The target is a DSP-PTPase phosphatase fused to NAD+ Kinase domain-containing protein.

Target sequence: MMNKQNISANISLYGRSIWQTIASRLRPKNGIEDILNYRYISDRLATSGQPIVPEFSYIARAGYRTVLNLAPPNAANAIPEEEKIVTALGMNYLNIPVVWDNPTHEDFDRFCDVLASRSERPIFVHCAMNMRVSAFVFLYRHLILGISQTEARKSMESVWQPNEVWQNFIASEIAAHQSRSIIED

Starting minibinder sequence: SEDERVLSKFEGLIGLAKAIIAALEAKAKANGGKMTEEDFQIYLTMKQMKANMEQDYNEYKELVAKD

Co-folded model of the target and the binder:
Amino acid sequence: MMNKQNISANISLYGRSIWQTIASRLRPKNGIEDILNYRYISDRLATSGQPIVPEFSYIARAGYRTVLNLAPPNAANAIPEEEKIVTALGMNYLNIPVVWDNPTHEDFDRFCDVLASRSERPIFVHCAMNMRVSAFVFLYRHLILGISQTEARKSMESVWQPNEVWQNFIASEIAAHQSRSIIED
Amino acid sequence: SEDERVLSKFEGLIGLAKAIIAALEAKAKANGGKMTEEDFQIYLTMKQMKANMEQDYNEYKELVAKD
């Protein structure tokens, strides 16, 4: 259950995100690091909220070969022609529409399959605000890559404190993985 | 009083997002119903952020009511 402290901690995220959005109206910086809620994860994985149209060229120039979008196409800040934009820049586009109030094990399995199948090339993963993505990346780094929970949580917690739905989803995925690991051993 | 302070901060941020949205809508109306690409992306981001803030605000209010 999300407590009052976790909810109030999101005030600073919202303030920074509004400021970032307004400040970009003057002259957005010419870099991948200026994308909404951008996070560097590794040389092969970076994450963000919804890029604006010109920012996809920065993603391509940075060497990313795949853009994976976890937002449904009806998200408020979705770009209707995102797939065409991404493919015109020579990258692959994939969409796993994760419903905000109902992330599923199947969603996470598909996410893991995409990352595993493209492990040799950099992948850029985004959603609306990096909240869904940060939780999936935490789970992937902890459960699949074996990184400690404490370390893997840092990038997610720099984006947001997960609400009750996402805390329950995270706990459920961790519990399911532990049971599966025992059986496969 | 801490709860009142937190609720007031959410209300302020939601109000700011509403004002930005309203300003962009008014600008578009004055421009034949059209937004520039930059204005449109700001507009959509503010709408998404307002929705997220409203969800957190309402959840916080429910927790206060249980106290």

All structures and binding outcomes here are computed predictions, with no measurements behind them.

## Trial 1: E37L

Q: Predicted gain, loss or no change from E37L, in the binder's second helix?

A: Essentially no change, so the starting design remains the incumbent, the best design so far. Glu37 only grazes the target's Val53 and Pro54, and leucine finds no lasting contact. Nearby, the target's Arg25 gains a salt bridge with binder Asp39 and loses its contact with binder Glu38. Position 37 seems too peripheral for a hydrophobic side chain to bury much surface.

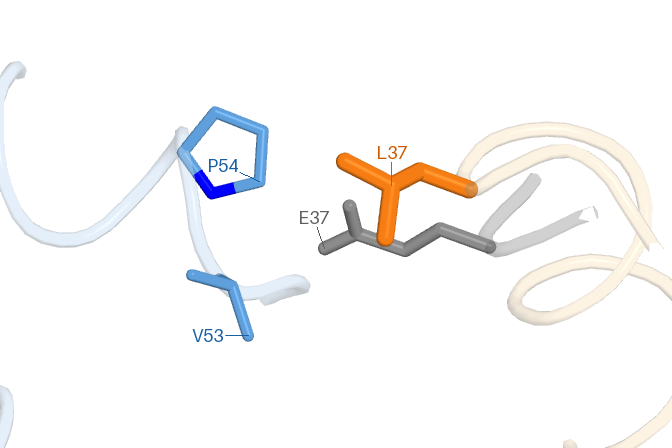
E37L beside target Val53 and Pro54, with the old side chain in gray, the new one in orange and the target's residues in blue. In every panel, a dashed line is a polar contact in that particular model; only those that persist from model to model count as bonds in the text.

## Trial 2: D67E

Q: Does D67E, in the binder's terminal loop, give better predicted affinity than the incumbent has?

A: No, about equal affinity, and Asp67 stays. Either acid forms a salt bridge with the target's Lys4. The longer glutamate also rests against that lysine, and binder Asp39 again pairs with target Arg25, but these additions bring no evident benefit.

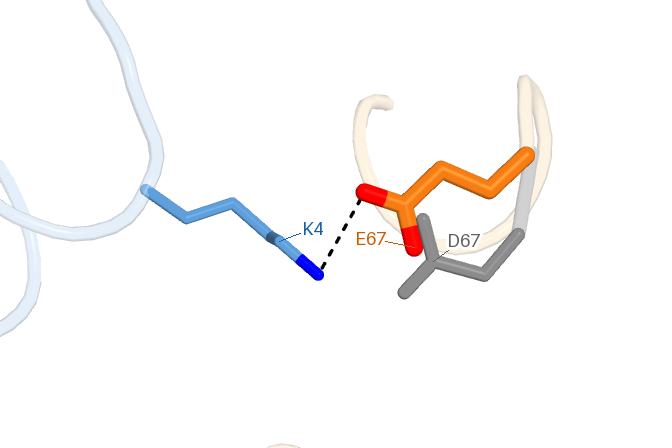
D67E with target Lys4.

## Trial 3: N52A

Q: Could you check whether N52A, in the second helix, is predicted to give the target a stronger partner than the incumbent?

A: No, a weaker one, so Asn52 is kept. The asparagine lies against the target's Tyr14 and makes a backbone hydrogen bond to it. Alanine still touches the tyrosine, but the bond disappears, as does the contact between binder Gln48 and target Met129. The bridge from binder Asp39 to target Arg25 appears without making up the difference. Since alanine has the same backbone atoms, the larger side chain may help by holding the local geometry.

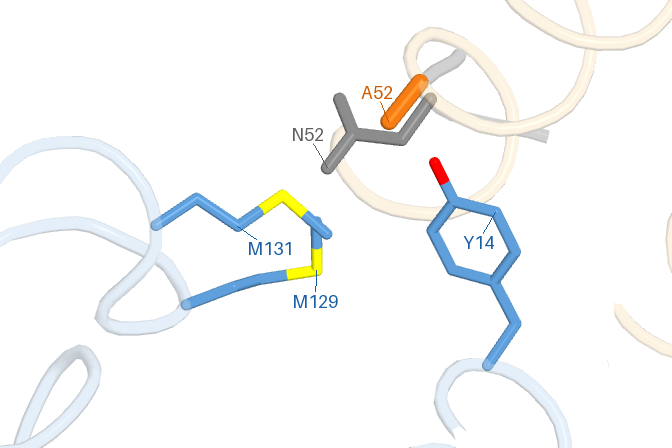
N52A with target Tyr14, Met129 and Met131.

## Trial 4: M49Q

Q: May I ask whether M49Q, in the second helix, is bad news for predicted binding?

A: Yes, it's bad news, and the mutation is dropped. Met49 nestles against Tyr14, Ser17 and Ile18 on a helical stretch of the target. Glutamine trades that packing for a hydrogen bond to Ser17 and a contact with target Met129, which binder Gln48 stops touching. An amide is costly to remove from water, and the new bond probably cannot repay that cost in a largely hydrophobic spot.

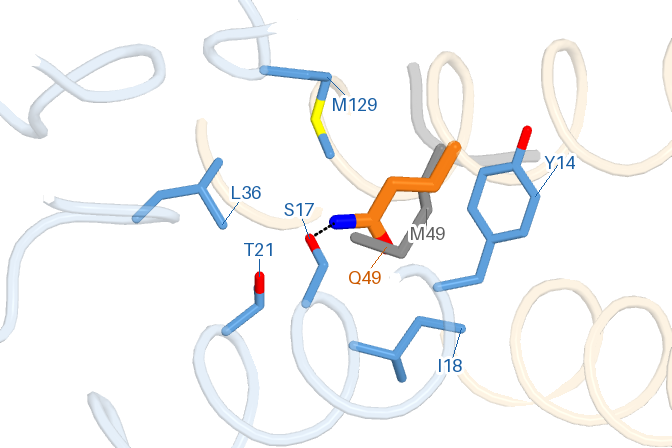
M49Q among target residues including Tyr14, Ser17, Ile18 and Met129.

## Trial 5: D3A and M49W

Q: Gain, loss or no change in modelled binding from D3A together with M49W?

A: A large loss, and neither is kept. In the incumbent, Asp3 on the first helix forms a salt bridge with target Lys4, while Met49 fits against target Tyr14, Ser17 and Ile18. The mutant cannot be placed reliably on the target, so its contacts are unknown. Alanine cannot form a salt bridge, and tryptophan may be too bulky for the site, but the blame cannot be assigned to either alone.

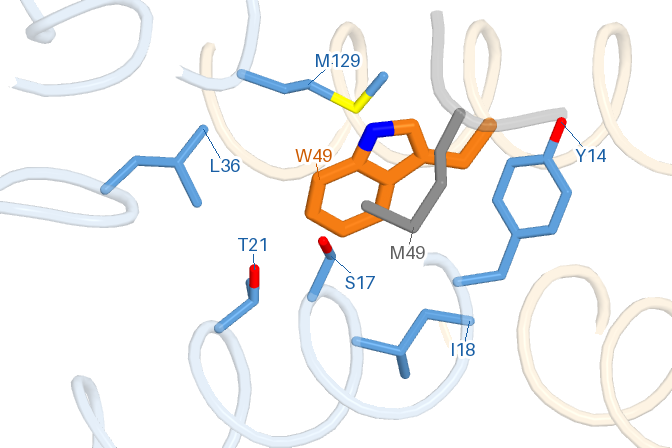
M49W with target residues including Tyr14, Ser17, Ile18 and Thr21.

## Trial 6: F10Y

Q: Does F10Y, in the first helix, improve on the incumbent's computed affinity?

A: No, affinity is about equal, and Phe10 remains. Either ring sits against the target's Ile7, Ile11 and Tyr14. Tyrosine adds a hydrogen bond to the backbone of Ile7, while binder Asp56 loses touch with that residue. The shared aromatic packing appears to matter more than the hydroxyl.

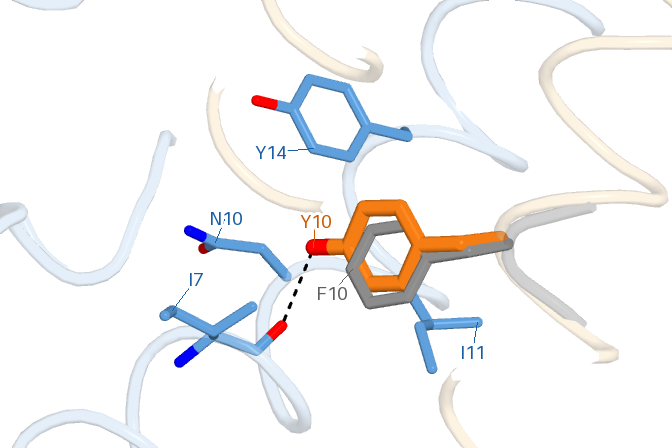
F10Y with target Ile7, Asn10, Ile11 and Tyr14.

## Trial 7: L44T

Q: Could you check whether L44T, in the second helix, makes a stronger predicted partner for the target?

A: No, an equivalent one, and the incumbent stands. Leu44 leans on Ala76 and Asn77 in a target loop, whereas the smaller threonine reaches only Asn77. Giving up Ala76 at no apparent cost suggests that leucine's packing here brings little net benefit.

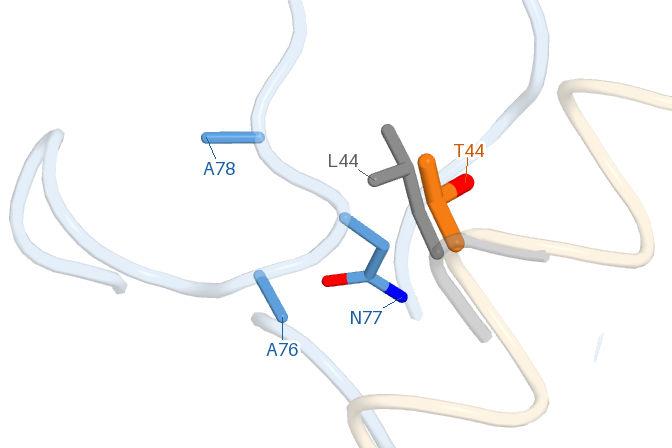
L44T beside target Ala76, Asn77 and Ala78.

## Trial 8: L44G

Q: If you don't mind my asking, is L44G, at the same position, bad news for predicted binding?

A: No, it's very good news: the gain is large, and this variant becomes the incumbent. Where leucine presses on the target's Ala76 and Asn77, glycine hardly brushes them, so the contacts alone do not explain the result. Perhaps removing the side chain lets the helix settle against the target loop, while the branched threonine, like leucine, still takes up too much room.

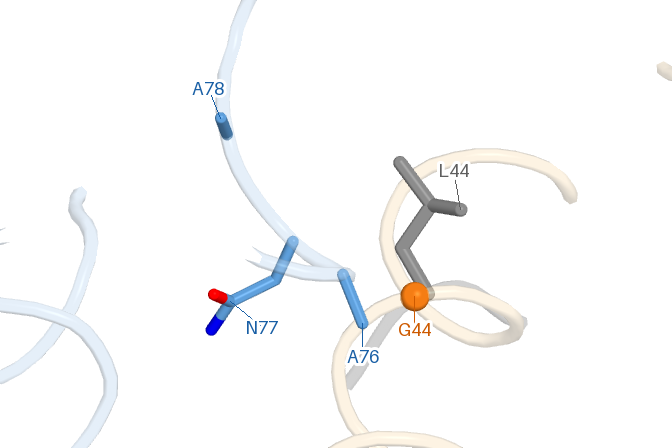
L44G beside target Ala76, Asn77 and Ala78.

## Trial 9: M49L

Q: With Gly44 in the binder, is the prediction for M49L a gain, a loss or no change?

A: A gain, and Leu49 is carried forward. Methionine and leucine both touch the target's Ser17, Ile18 and Met129 in this background. The differences lie on the binder's first helix, where Leu13 and Leu16 now meet target Ile18, and Leu13 leaves target Ile11. Leucine is nonpolar, unlike glutamine, smaller than tryptophan and less flexible than methionine, which may let the two helices fit more snugly around Ile18.

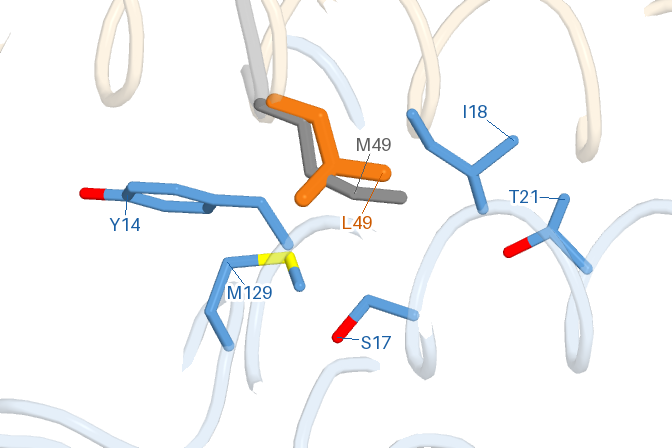
M49L among target Tyr14, Ser17, Ile18, Thr21 and Met129.

## Trial 10: Q48I and E59K

Q: Do Q48I and E59K, both in the second helix, give better predicted affinity than the incumbent has?

A: Yes, better affinity, and both join the incumbent. Gln48 touches the target's Ala128 and Met129, whereas isoleucine lays a hydrophobic surface against its loop residues Ala76, Asn77 and Met129. Glu59 scarcely reaches target Ile7, whereas lysine rests on it and forms a salt bridge with target Glu164, offering that acid an opposite charge.

Elsewhere, binder Leu13 regains target Ile11, binder Thr45 meets target Met129, and binder Leu16 loses its packing against target Ile18. Binder Gln55 moves its hydrogen bond from the target's Trp100 to Asn163. Loop packing and charge pairing are both plausible causes, but neither mutation is tested alone.

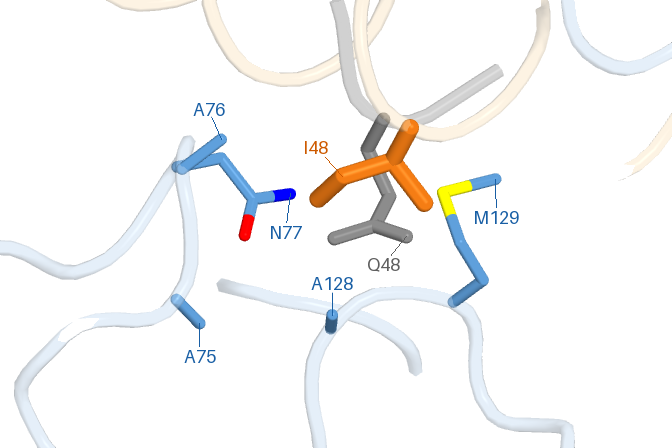
Q48I with target residues including Ala76, Asn77, Ala128 and Met129.

## Trial 11: E38M

Q: If you have time, could you check whether E38M, in the second helix, is expected to give the target a stronger partner?

A: No, an equivalent one, so Glu38 stays. The glutamate lies along the target's Arg25 and forms a salt bridge with it, while methionine keeps only the packing. The bridge may be dispensable because binder Asp39 also pairs with this arginine.

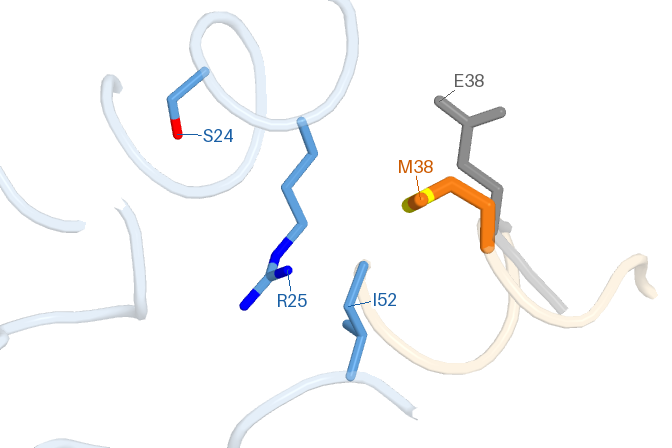
E38M with target Ser24, Arg25 and Ile52.

## Trial 12: D56F

Q: I would like to ask whether D56F, in the second helix, is bad news for modelled binding.

A: Yes, it's bad news, and Asp56 is retained. The aspartate touches the target's Ile7 and Tyr14 and hydrogen-bonds to its Asn10 and Tyr14. Phenylalanine loses those bonds but spreads across target Met2, Ile7, Asn10, Tyr14, Trp160 and Asn163.

The surroundings of Tyr14 also shift: binder Phe10 loses contact with it, binder Leu49 gains contact, and binder Asn52 swaps its backbone hydrogen bond for a side-chain one. Broader packing apparently cannot replace well-placed polar bonds here.

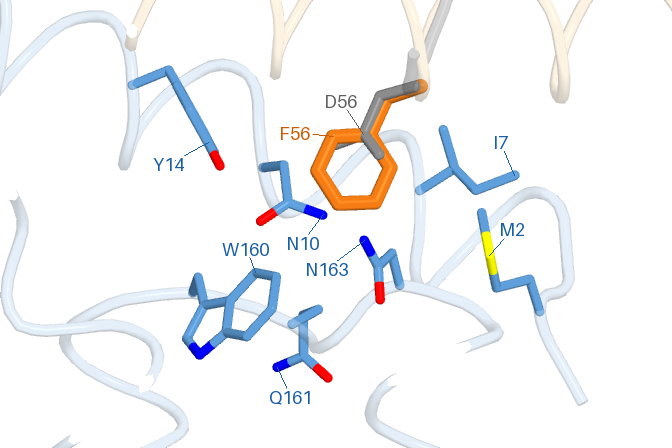
D56F with target residues including Ile7, Asn10, Tyr14, Trp160 and Asn163.

## Trial 13: D39S

Q: Computed gain, loss or no change from D39S, in the second helix?

A: No real change, and Asp39 stays. Its salt bridge with the target's Arg25 is lost, and serine makes no stable contact in its place. This mirrors E38M and suggests that either binder acid may suffice, although no trial removes both.

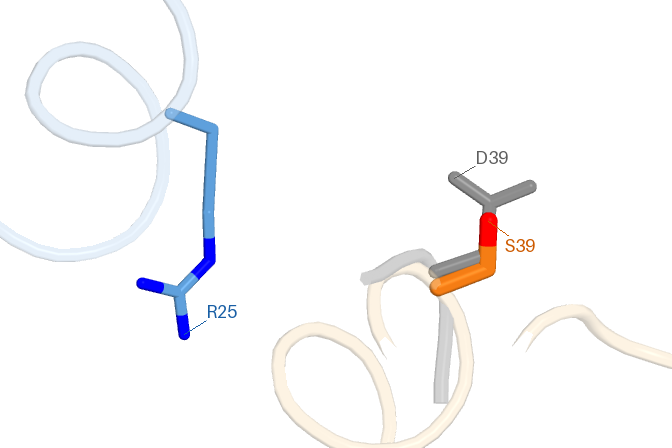
D39S with target Arg25.

## Trial 14: L16Y and T45S

Q: Do L16Y in the first helix and T45S in the second raise predicted affinity above the incumbent's?

A: No, it is about equal, and neither is adopted. Leu16 only skims the target's Ile18, while the larger tyrosine covers its Ile18 and Ile22. Serine keeps Thr45's hydrogen bond to target Asn77 but, lacking the methyl group, no longer touches target Thr21 and Met129. The effects may cancel, or each may be small.

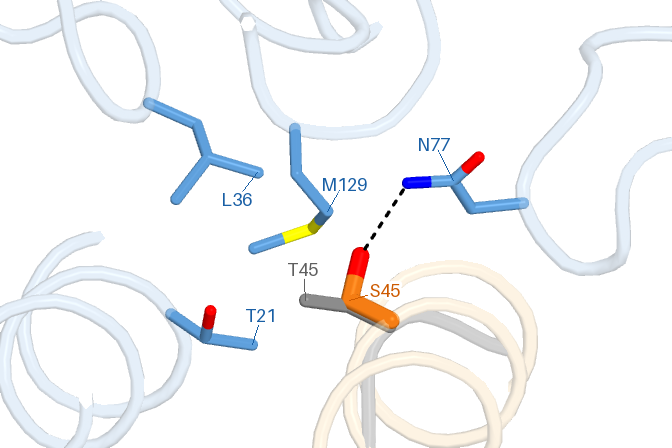
T45S with target Thr21, Leu36, Asn77 and Met129.

## Trial 15: F10Y and N52H

Q: Could you check for me whether F10Y with N52H makes a stronger predicted partner than the incumbent?

A: No, an equivalent one, and the incumbent holds. On the first helix, Tyr10 again keeps phenylalanine's packing and bonds to the backbone of target Ile7. On the second, His52 touches the target's Tyr14, Trp100 and Met131 but lacks Asn52's backbone bond to Tyr14. Binder Leu16 gains target Ile18, while binder Gln55 loses its bond to target Asn163 and binder Asp56 parts from target Ile7. Histidine's wider packing may offset the missing backbone bond in a way alanine cannot, though N52H is not tested alone.

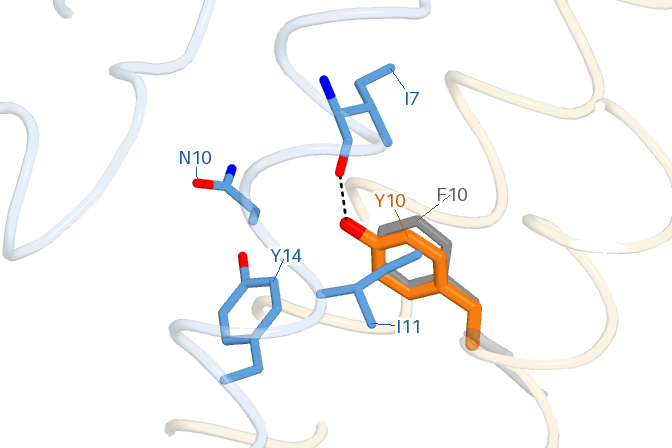
F10Y with target Ile7, Asn10, Ile11 and Tyr14.

## What this target wants from a binder

The best design overall carries L44G, Q48I, M49L and E59K. It is predicted to bind far better than the start, with a confidently modelled interface.

Final sequence: SEDERVLSKFEGLIGLAKAIIAALEAKAKANGGKMTEEDFQIYGTMKILKANMEQDYNKYKELVAKD

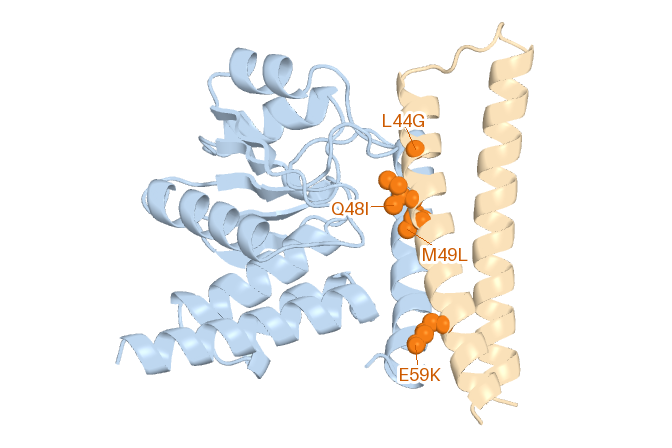
The final complex, with the target in pale blue, the binder in pale orange and the side chains that differ from the start as orange spheres.

The predictions favor a hydrophobic face against the target's helical Ile7, Ile11, Tyr14, Ile18 and Thr21, supplied by binder Phe10, Leu13, Ile42, Met46, Leu49 and Met53. Position 10 accepts phenylalanine or tyrosine, and position 49 does best with a medium-sized nonpolar side chain, leucine. Facing the target's Ala76 and Asn77, glycine is the best residue tried at binder position 44. Hydrophobic Ile48 by that loop and positive Lys59 near target Glu164 are favored as a pair.

The predictions also favor keeping the hydrogen bonds around target Tyr14, especially through binder Asp56, with something larger than alanine at position 52. Binder positions 37, 38, 39 and 67 tolerate the single mutations tried. The changes predicted to weaken binding, and so best avoided, are polar glutamine at 49, alanine at 52, bulky phenylalanine at 56, and tryptophan at 49 combined with alanine at 3.